Sequence edits in a minibinder against an HTH rpiR-type domain-containing protein

The target is an HTH rpiR-type domain-containing protein from Hyphomicrobiales, possibly a single domain of it.

Target sequence: MKKPNDVRELKGMIAAAGLRLPEQQERVARVALARPDIVAFGTISSLANECVVSPSTVVRMANALGFETFKEFKSLFRQHLRSVAGEQHGTQKP

Starting minibinder, 63 residues: MSLEDFIKKEGLKRFRELGKGVPPEEAREWFEEKLKLAEEKGDEDAKDNFEFGLELIEFIENN

A model of the two together, with the target as the first chain:
């Protein structure tokens, strides 16, 4: 199993793969999980700058986690934000 | 200021405002204006980001 289907699966893959990913790729993956909106509204270049890595490192990280493109990786985070927006709007206290 | 910096700052800012319960009408006008500018410049990355922002607003408004 290579490609995660949601952010929860991605988080588990990164935790399990932390010993296998190069340090710079792991850094990108952890930044993405900590700040998913930066990924959802970002680009390869903007994420590379945030993580102080090359654009190639961002792409390689996505490939290592099973995504064919950064767009696929980004799409998973957009799906996550869409879900969060629905939960906030639909949440009631009383 | 680079286009990347603009997209990052403006998109993140508007998304955070939605999360704080700011009325979607204010955010929609902003995203629509920026989408129009991105289309005129042929900036596919900016277009894609602003389209996503509008999708979130539409989702919130319909639920």
């Amino acid at each position: 199993m290579k490609k995660p289907n949601d952010v929860r699966e991605l988080k588990g893959m990164i935790a399990a793969a932390g010993l296998r990913l190069p340090e710079q790729q792991e850094r990108v993956a952890r930044v993405a999980l900590a700040r998913p909106d930066i990924v959802a509204f970002g680009t390869i270049s903007s994420l590379a700058n945030e993580c102080v890595v090359s654009p190639s490192t961002v792409v390689r990280m996505a490939n290592a986690l099973g995504f064919e493109t950064f767009k696929e990786f980004k799409s998973l985070f957009r799906q996550h934000l869409r879900s969060v927006a629905g939960e906030q709007h639909g949440t009631q206290k009383p | 200021m680079s286009l990347e910096d603009f997209i990052k700052k403006e998109g993140l800012k508007r998304f955070r405002e939605l999360g704080k319960g700011v009325p979607p009408e204010e955010a929609r006008e902003w995203f629509e204006e920026k989408l129009k500018l991105a289309e005129e410049k042929g900036d596919e990355d900016a277009k894609d980001n602003f389209e996503f922002g509008l999708e979130l607003i539409e989702f919130i408004e319909n639920n």

All structures and binding effects described here are computed predictions, not measurements.

1. F52Q, in binder helix 3, is predicted to be harmful. It replaces an aromatic ring with a polar amide. Neither the starting design nor the mutant can be placed reliably on the target, so contacts cannot explain the loss. The starting design remains the parent sequence.

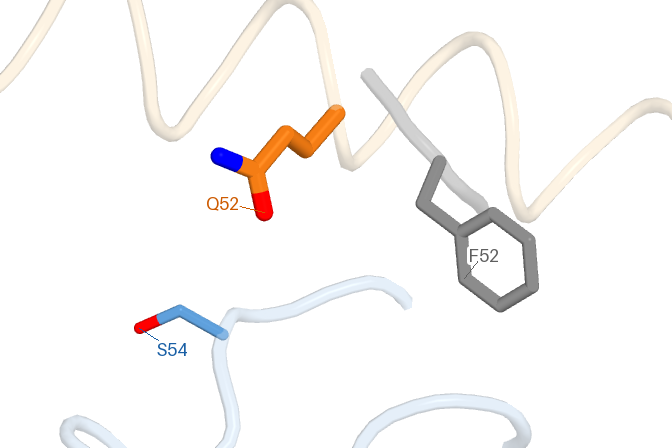
F52Q near target Ser54, with the old binder laid onto the new pose, the old side chain gray, the new one orange and the target residue blue. Here and below, any dashes link polar atoms that lie close in one sampled model; some don't hold up in repeat predictions, and the text doesn't count them.

2. D48N is predicted to leave binding about the same. The edit removes a negative charge from helix 3 while preserving the side chain's size. The binder's placement remains uncertain, and Asp48 is retained.

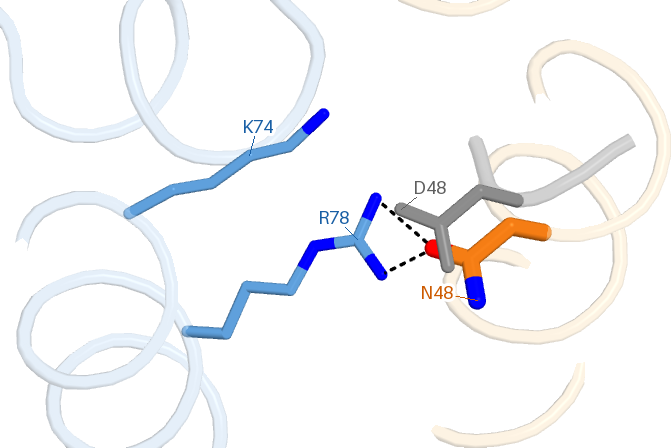
D48N with target Lys74 and Arg78.

3. The D45N/E55Q/L56E mutant is predicted to bind more weakly. On helix 3, two acids become amides and a hydrophobic leucine becomes an acid. There is no dependable pose to interpret, and the edits are dropped without any one being identified as the cause.

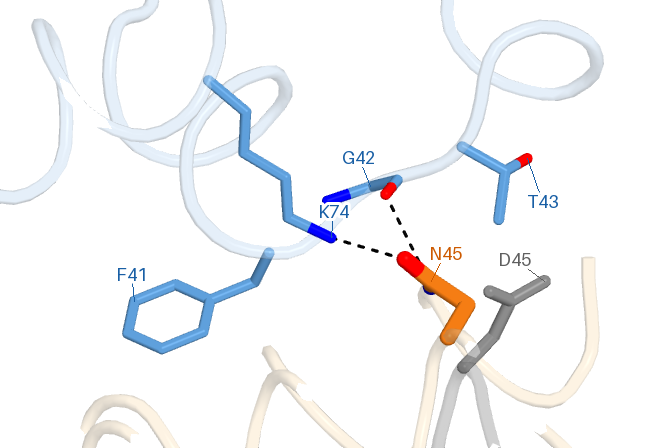
D45N with target Phe41, Gly42, Thr43 and Lys74.

4. D48E/N49I/F52Y is predicted to be harmful. These helix 3 edits lengthen an acid, exchange an amide for a branched hydrophobic group and add a hydroxyl to a ring. The binding mode is still unresolved, leaving the loss unexplained, and the parent sequence stands.

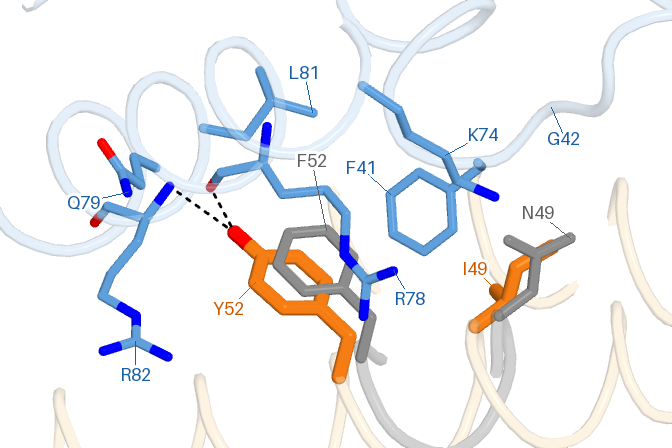
F52Y and N49I with target residues including Phe41, Arg78, Leu81 and Arg82.

5. Weaker binding is predicted for L12R/F52Q/I60Q. Hydrophobic side chains on helices 1 and 3 give way to charged or polar ones, again without a trustworthy pose. F52Q is unfavorable alone and may contribute here, but the other edits are not isolated. None is kept.

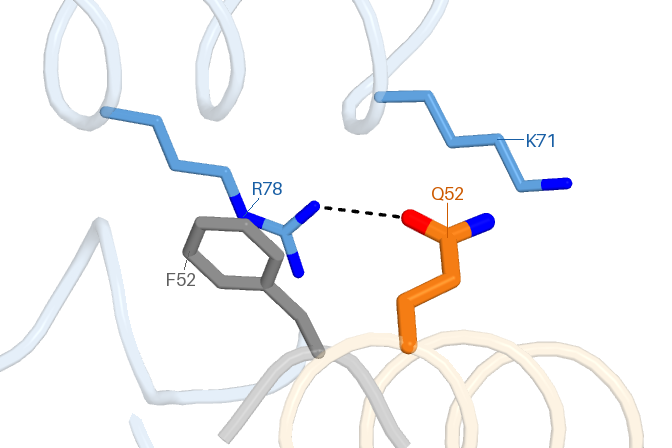
F52Q with target Lys71 and Arg78, the old binder laid onto the new pose.

6. F59I is predicted to be helpful. The binder now has a well-defined pose, in which Ile59, near the end of helix 3, rests against target Arg82 and Ala85. A compact hydrophobic group plausibly suits the arginine's aliphatic stem and the alanine's methyl better than a bulky ring, although there are no reliable Phe59 contacts for comparison. This mutant becomes the parent sequence.

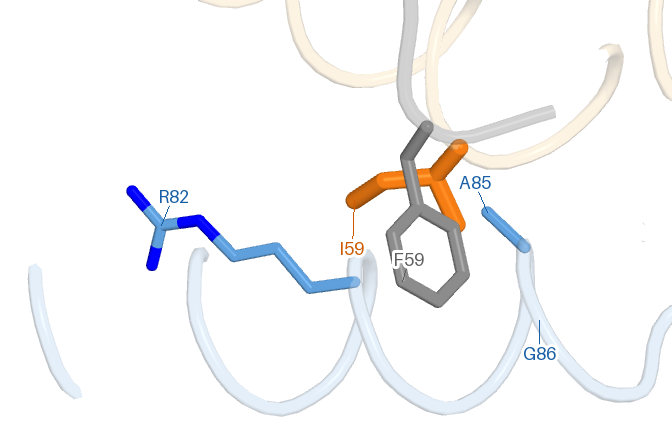
F59I with target Arg82, Ala85 and Gly86.

7. The L12H/G19N/F52E mutant is predicted to bind far more weakly, and its placement becomes uncertain. In the parent sequence, Leu12 lies against target Asp37 and Ile38, Phe52 sits among target Phe41, Arg78, Leu81 and Arg82, and Gly19 has no consistent partner. Losing hydrophobic packing at binder positions 12 and 52 is the likely cause, though their shares cannot be separated. The edits are discarded.

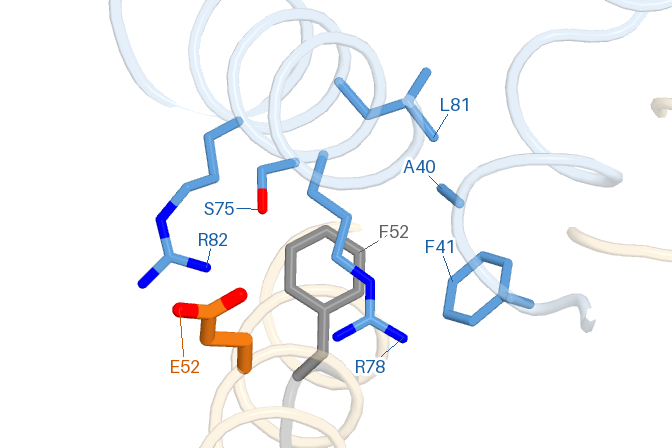
F52E with target residues including Phe41, Arg78, Leu81 and Arg82.

8. K8A/F15Y/N49Q is predicted to bind more tightly. On helix 1, Ala8 grazes target Phe41, Gly42 and Ser46, where Lys8 makes no lasting contact, and Tyr15 keeps the contacts of Phe15 with target Asp37, Phe41 and Leu81. On helix 3, Gln49, like Asn49, lies against target Phe41 and hydrogen-bonds to its backbone and to target Arg78. The bond to target Lys74 disappears, as does the contact of binder Phe31 with target Phe41. These changes do not clearly explain the gain or single out an edit. All three enter the parent sequence.

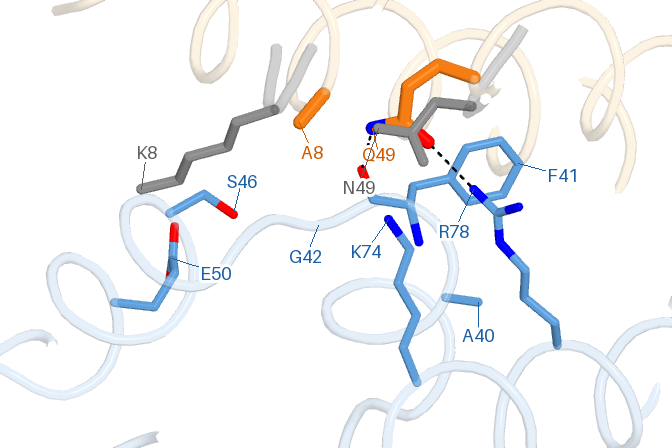
N49Q and K8A with target residues including Phe41, Gly42, Ser46, Lys74 and Arg78.

9. A8K/Y15F/Q49D is predicted to be harmful. Binder Asp49 still touches target Phe41 and forms salt bridges with target Lys74 and Arg78, but lacks the hydrogen bond to the Phe41 backbone. The pose shifts: binder Lys8 and Phe15 have no stable contacts, and binder Phe52 leaves target Ala40. Because positions 8 and 15 revert, this sequence differs from mutant 6 only by Asp in place of Asn49. An amide can donate a hydrogen bond where a carboxylate cannot, which may help hold the pose. The parent sequence is unchanged.

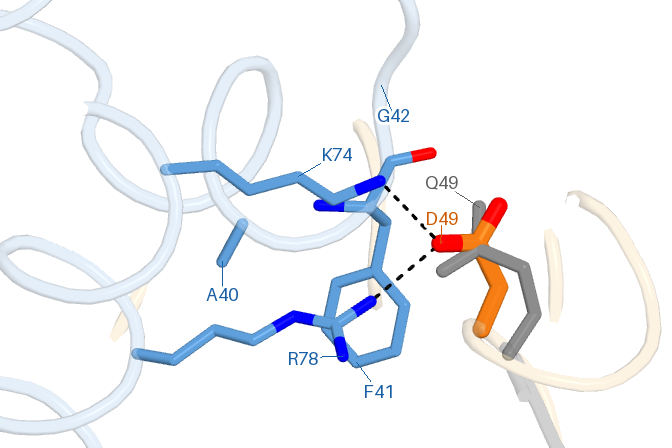
Q49D with target Ala40, Phe41, Gly42, Lys74 and Arg78.

10. The L56F mutant is predicted to bind more weakly. Leu56 on helix 3 fits against target Phe41, Leu81 and Arg82, whereas the ring meets target Leu81 and Ala85. Binder Gln49 also loses its hydrogen bond to target Arg78, and binder Ile60 loses contact with target Ala85. Phenylalanine appears too bulky to fit here without disturbing its neighbors, and Leu56 stays.

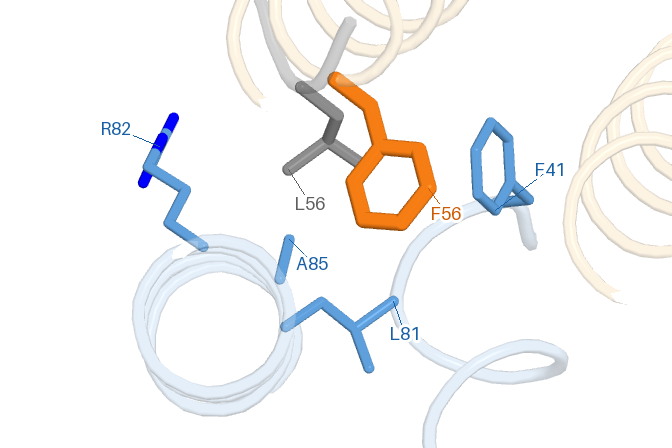
L56F with target Phe41, Leu81, Arg82 and Ala85.

11. D45E is predicted to be harmless but brings no gain. Neither acid at this helix 3 position engages the target consistently, which probably explains why an extra methylene matters little. The parent sequence keeps Asp45.

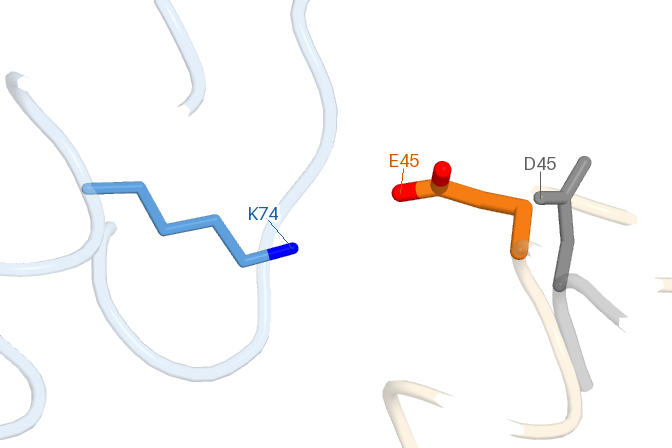
D45E with target Lys74.

12. R16K/D48E/I60Y is predicted to weaken binding. Arg16 on helix 1 forms a salt bridge with target Asp37, despite lying near the like charge of target Arg35; lysine only brushes Asp37, and binder Tyr15 loses its contact there too. Binder Glu48 keeps the salt bridge to target Arg78 and adds one to target Lys71. Binder Tyr60 trades the isoleucine's contact with target Ala85 for packing and a backbone hydrogen bond at target His89. The new contacts apparently fail to repay the losses, but no edit can be blamed individually. None is carried forward.

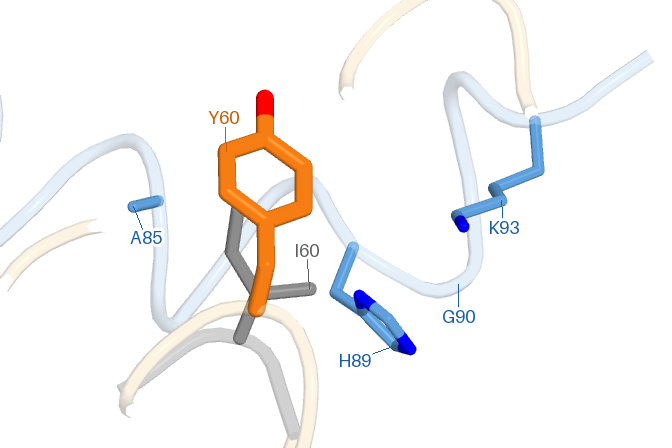
I60Y with target Ala85, His89, Gly90 and Lys93.

13. A8F is predicted to be neutral. Where binder Ala8 only skims the surface, the ring lies against target Ile38, Phe41, Gly42, Ser46 and Glu50, and binder Asp48 gains a salt bridge with target Lys74. However, binder Leu12 parts from target Phe41, and binder Gln49 loses its bond to target Arg78. The gains and losses may cancel, and Ala8 is retained.

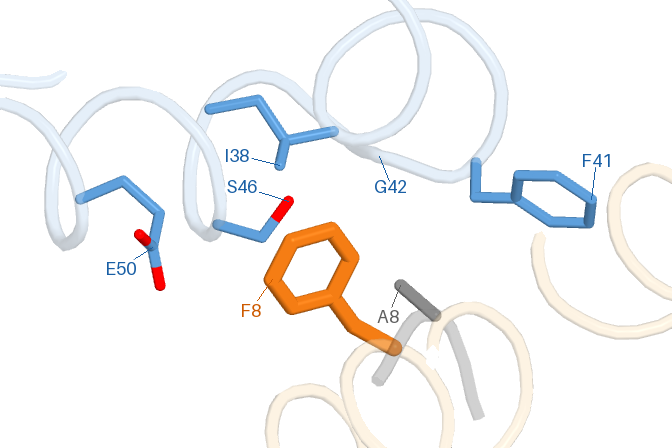
A8F with target Ile38, Phe41, Gly42, Ser46 and Glu50.

14. L12G/D48G/N63L is predicted to be very harmful. Binder Leu12 covers target Asp37, Ile38 and Phe41, but glycine loses Ile38 and scarcely reaches the others. Binder Gly48 cannot form the salt bridge with target Arg78. Smaller additions do not compensate: the binder's terminal Leu63 reaches target Gly90 as well as Gly86, and binder Arg16 and Phe31 settle against target Asp37 and Phe41, respectively. The glycines are the likelier cause, since they remove interacting side chains and tend to destabilize helices, though neither is tested alone. The mutant is dropped.

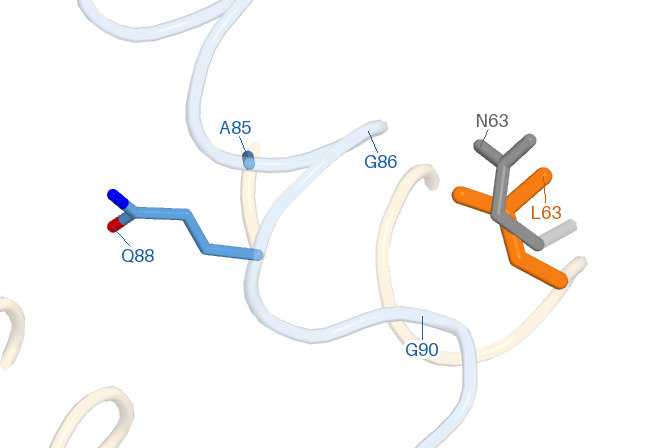
N63L with target Ala85, Gly86, Gln88 and Gly90.

15. Predicted binding is essentially unchanged by G19N. Gly19 on helix 1 makes only glancing contact with target Thr91, and asparagine finds no regular partner. The position appears peripheral, and the parent sequence keeps glycine.

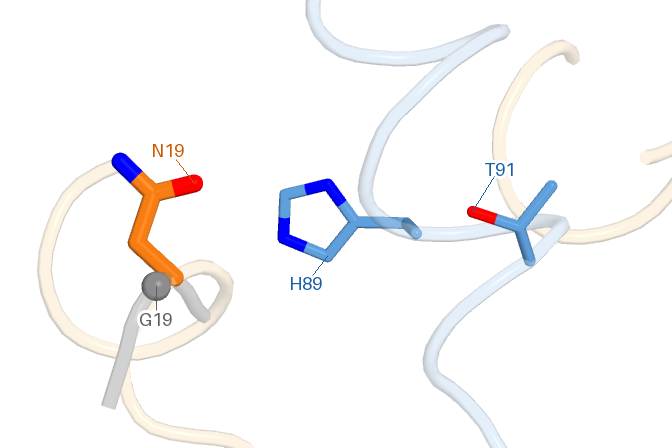
G19N with target His89 and Thr91.

16. D48E alone is predicted to be harmless. The longer acid on helix 3 pairs with target Lys71 instead of Arg78, apparently an even exchange of salt bridges. This suggests that the loss in mutant 12 involves its other edits. Binder Asp48 stays.

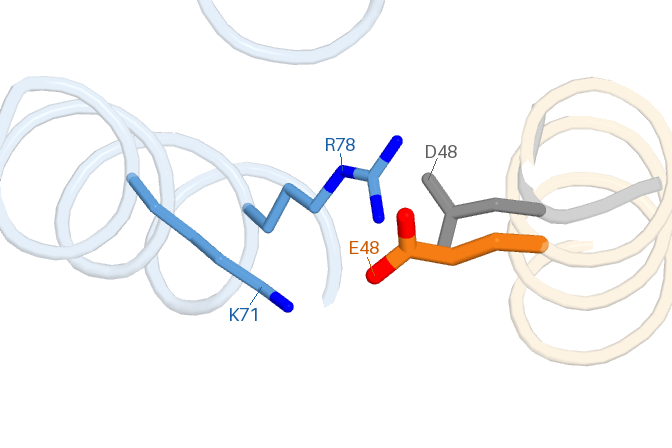
D48E with target Lys71 and Arg78.

17. The A8V mutant is predicted to bind about as tightly as the parent sequence. Valine sits more firmly against target Gly42 and Ser46, and binder Glu4 gains a hydrogen bond to target Thr43. As with A8F, however, binder Gln49 loses its bond to target Arg78. Added hydrophobic bulk here again seems to trade one interaction for another, and the edit is not adopted.

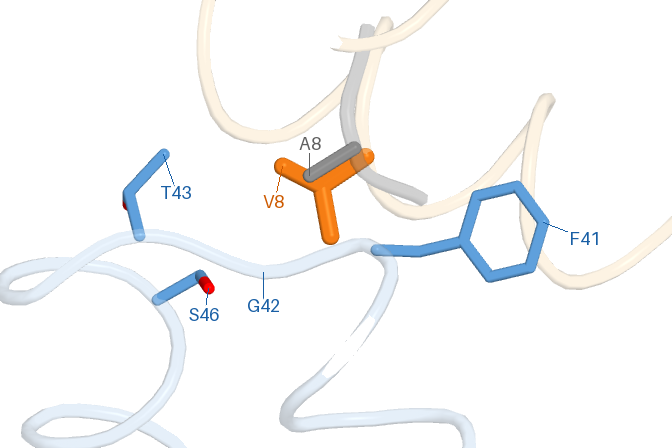
A8V with target Phe41, Gly42, Thr43 and Ser46.

18. I59E is predicted to be harmful. Glutamate still touches target Arg82 but forms no salt bridge with it and loses the isoleucine's contact with target Ala85. Binder Glu55, a helical turn away, also stops packing against Arg82. Together with mutant 6, this suggests that the site favors a compact hydrophobic group despite the nearby positive charge. Ile59 is kept.

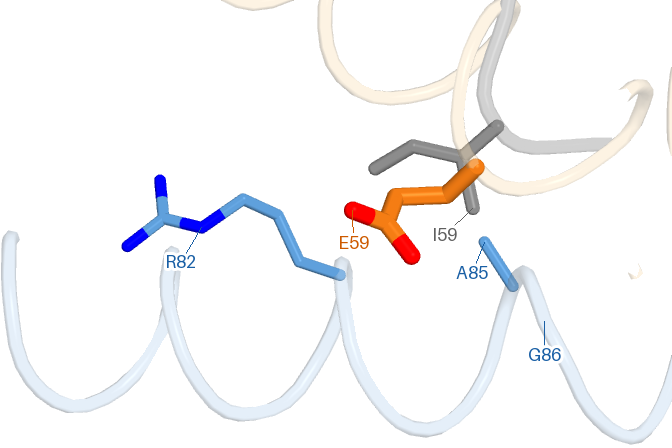
I59E with target Arg82, Ala85 and Gly86.

19. The G11A mutant is predicted to bind far more tightly. Gly11 on helix 1 hardly reaches target Phe41, whereas the alanine methyl rests against it, and binder Asp5 gains a hydrogen bond to target Ser45. The methyl probably fills a small gap beside Phe41, and alanine's greater helix propensity may also steady helix 1. The edit is carried forward.

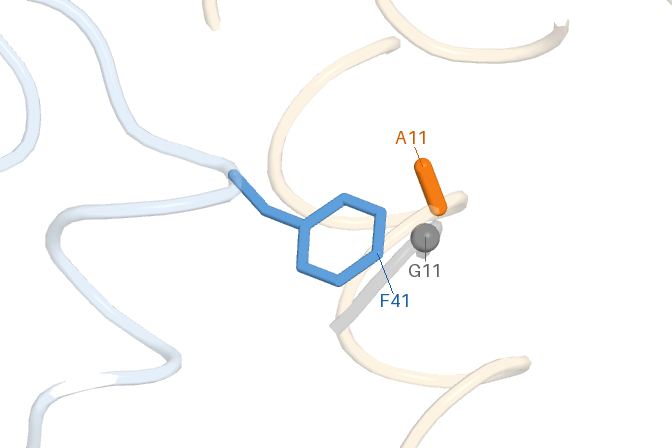
G11A with target Phe41.

The best design overall is mutant 19, which carries K8A/G11A/F15Y/N49Q/F59I. It has a confidently modelled interface and is predicted to bind far more tightly than the starting design.

Final sequence: MSLEDFIAKEALKRYRELGKGVPPEEAREWFEEKLKLAEEKGDEDAKDQFEFGLELIEIIENN

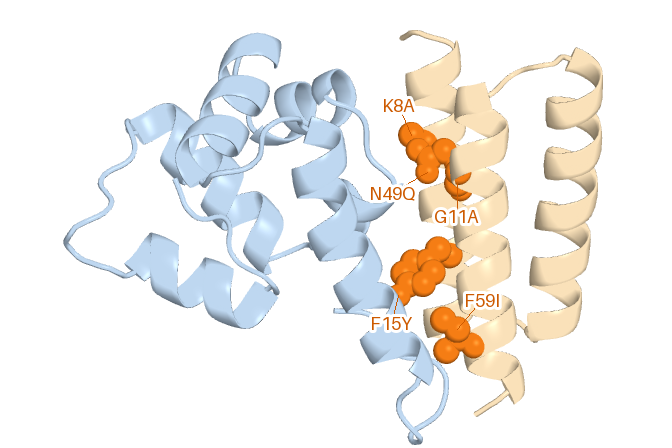
The whole final complex, with the target pale blue, the binder pale orange and the side chains that differ from the start as orange spheres.

The predictions favor a binder whose helices 1 and 3 surround target Phe41 and cover the target helix from Arg78 to Ala85. On helix 1, they favor alanine over glycine at position 11, a hydrophobic Leu12 against target Ile38 and Phe41, and an aromatic Tyr15 against target Phe41 and Leu81. On helix 3, they favor an aromatic Phe52 and an aliphatic Leu56 against target Phe41, Leu81 and Arg82, followed by Ile59 and Ile60 at target Ala85.

Around this core, the favored polar contacts join an amide at binder position 49 to the target Phe41 backbone, and binder Asp5 to target Thr43 and Ser45. Binder Arg16, Asp48 and Glu55 pair with target Asp37, Arg78 and Arg82, respectively. Single edits support the choices at binder positions 11, 52, 56 and 59, while the others rest on combined edits or modelled contacts. Positions 8, 19, 45 and 48 tolerate the single edits tried.

The predictions disfavor polar replacements for binder Phe52, phenylalanine at 56 or 59, and an acid at 59. Less directly, they disfavor losing Leu12 or placing an acid at 49. Extra bulk or new salt bridges bring no predicted gain in these mutants when they displace existing contacts.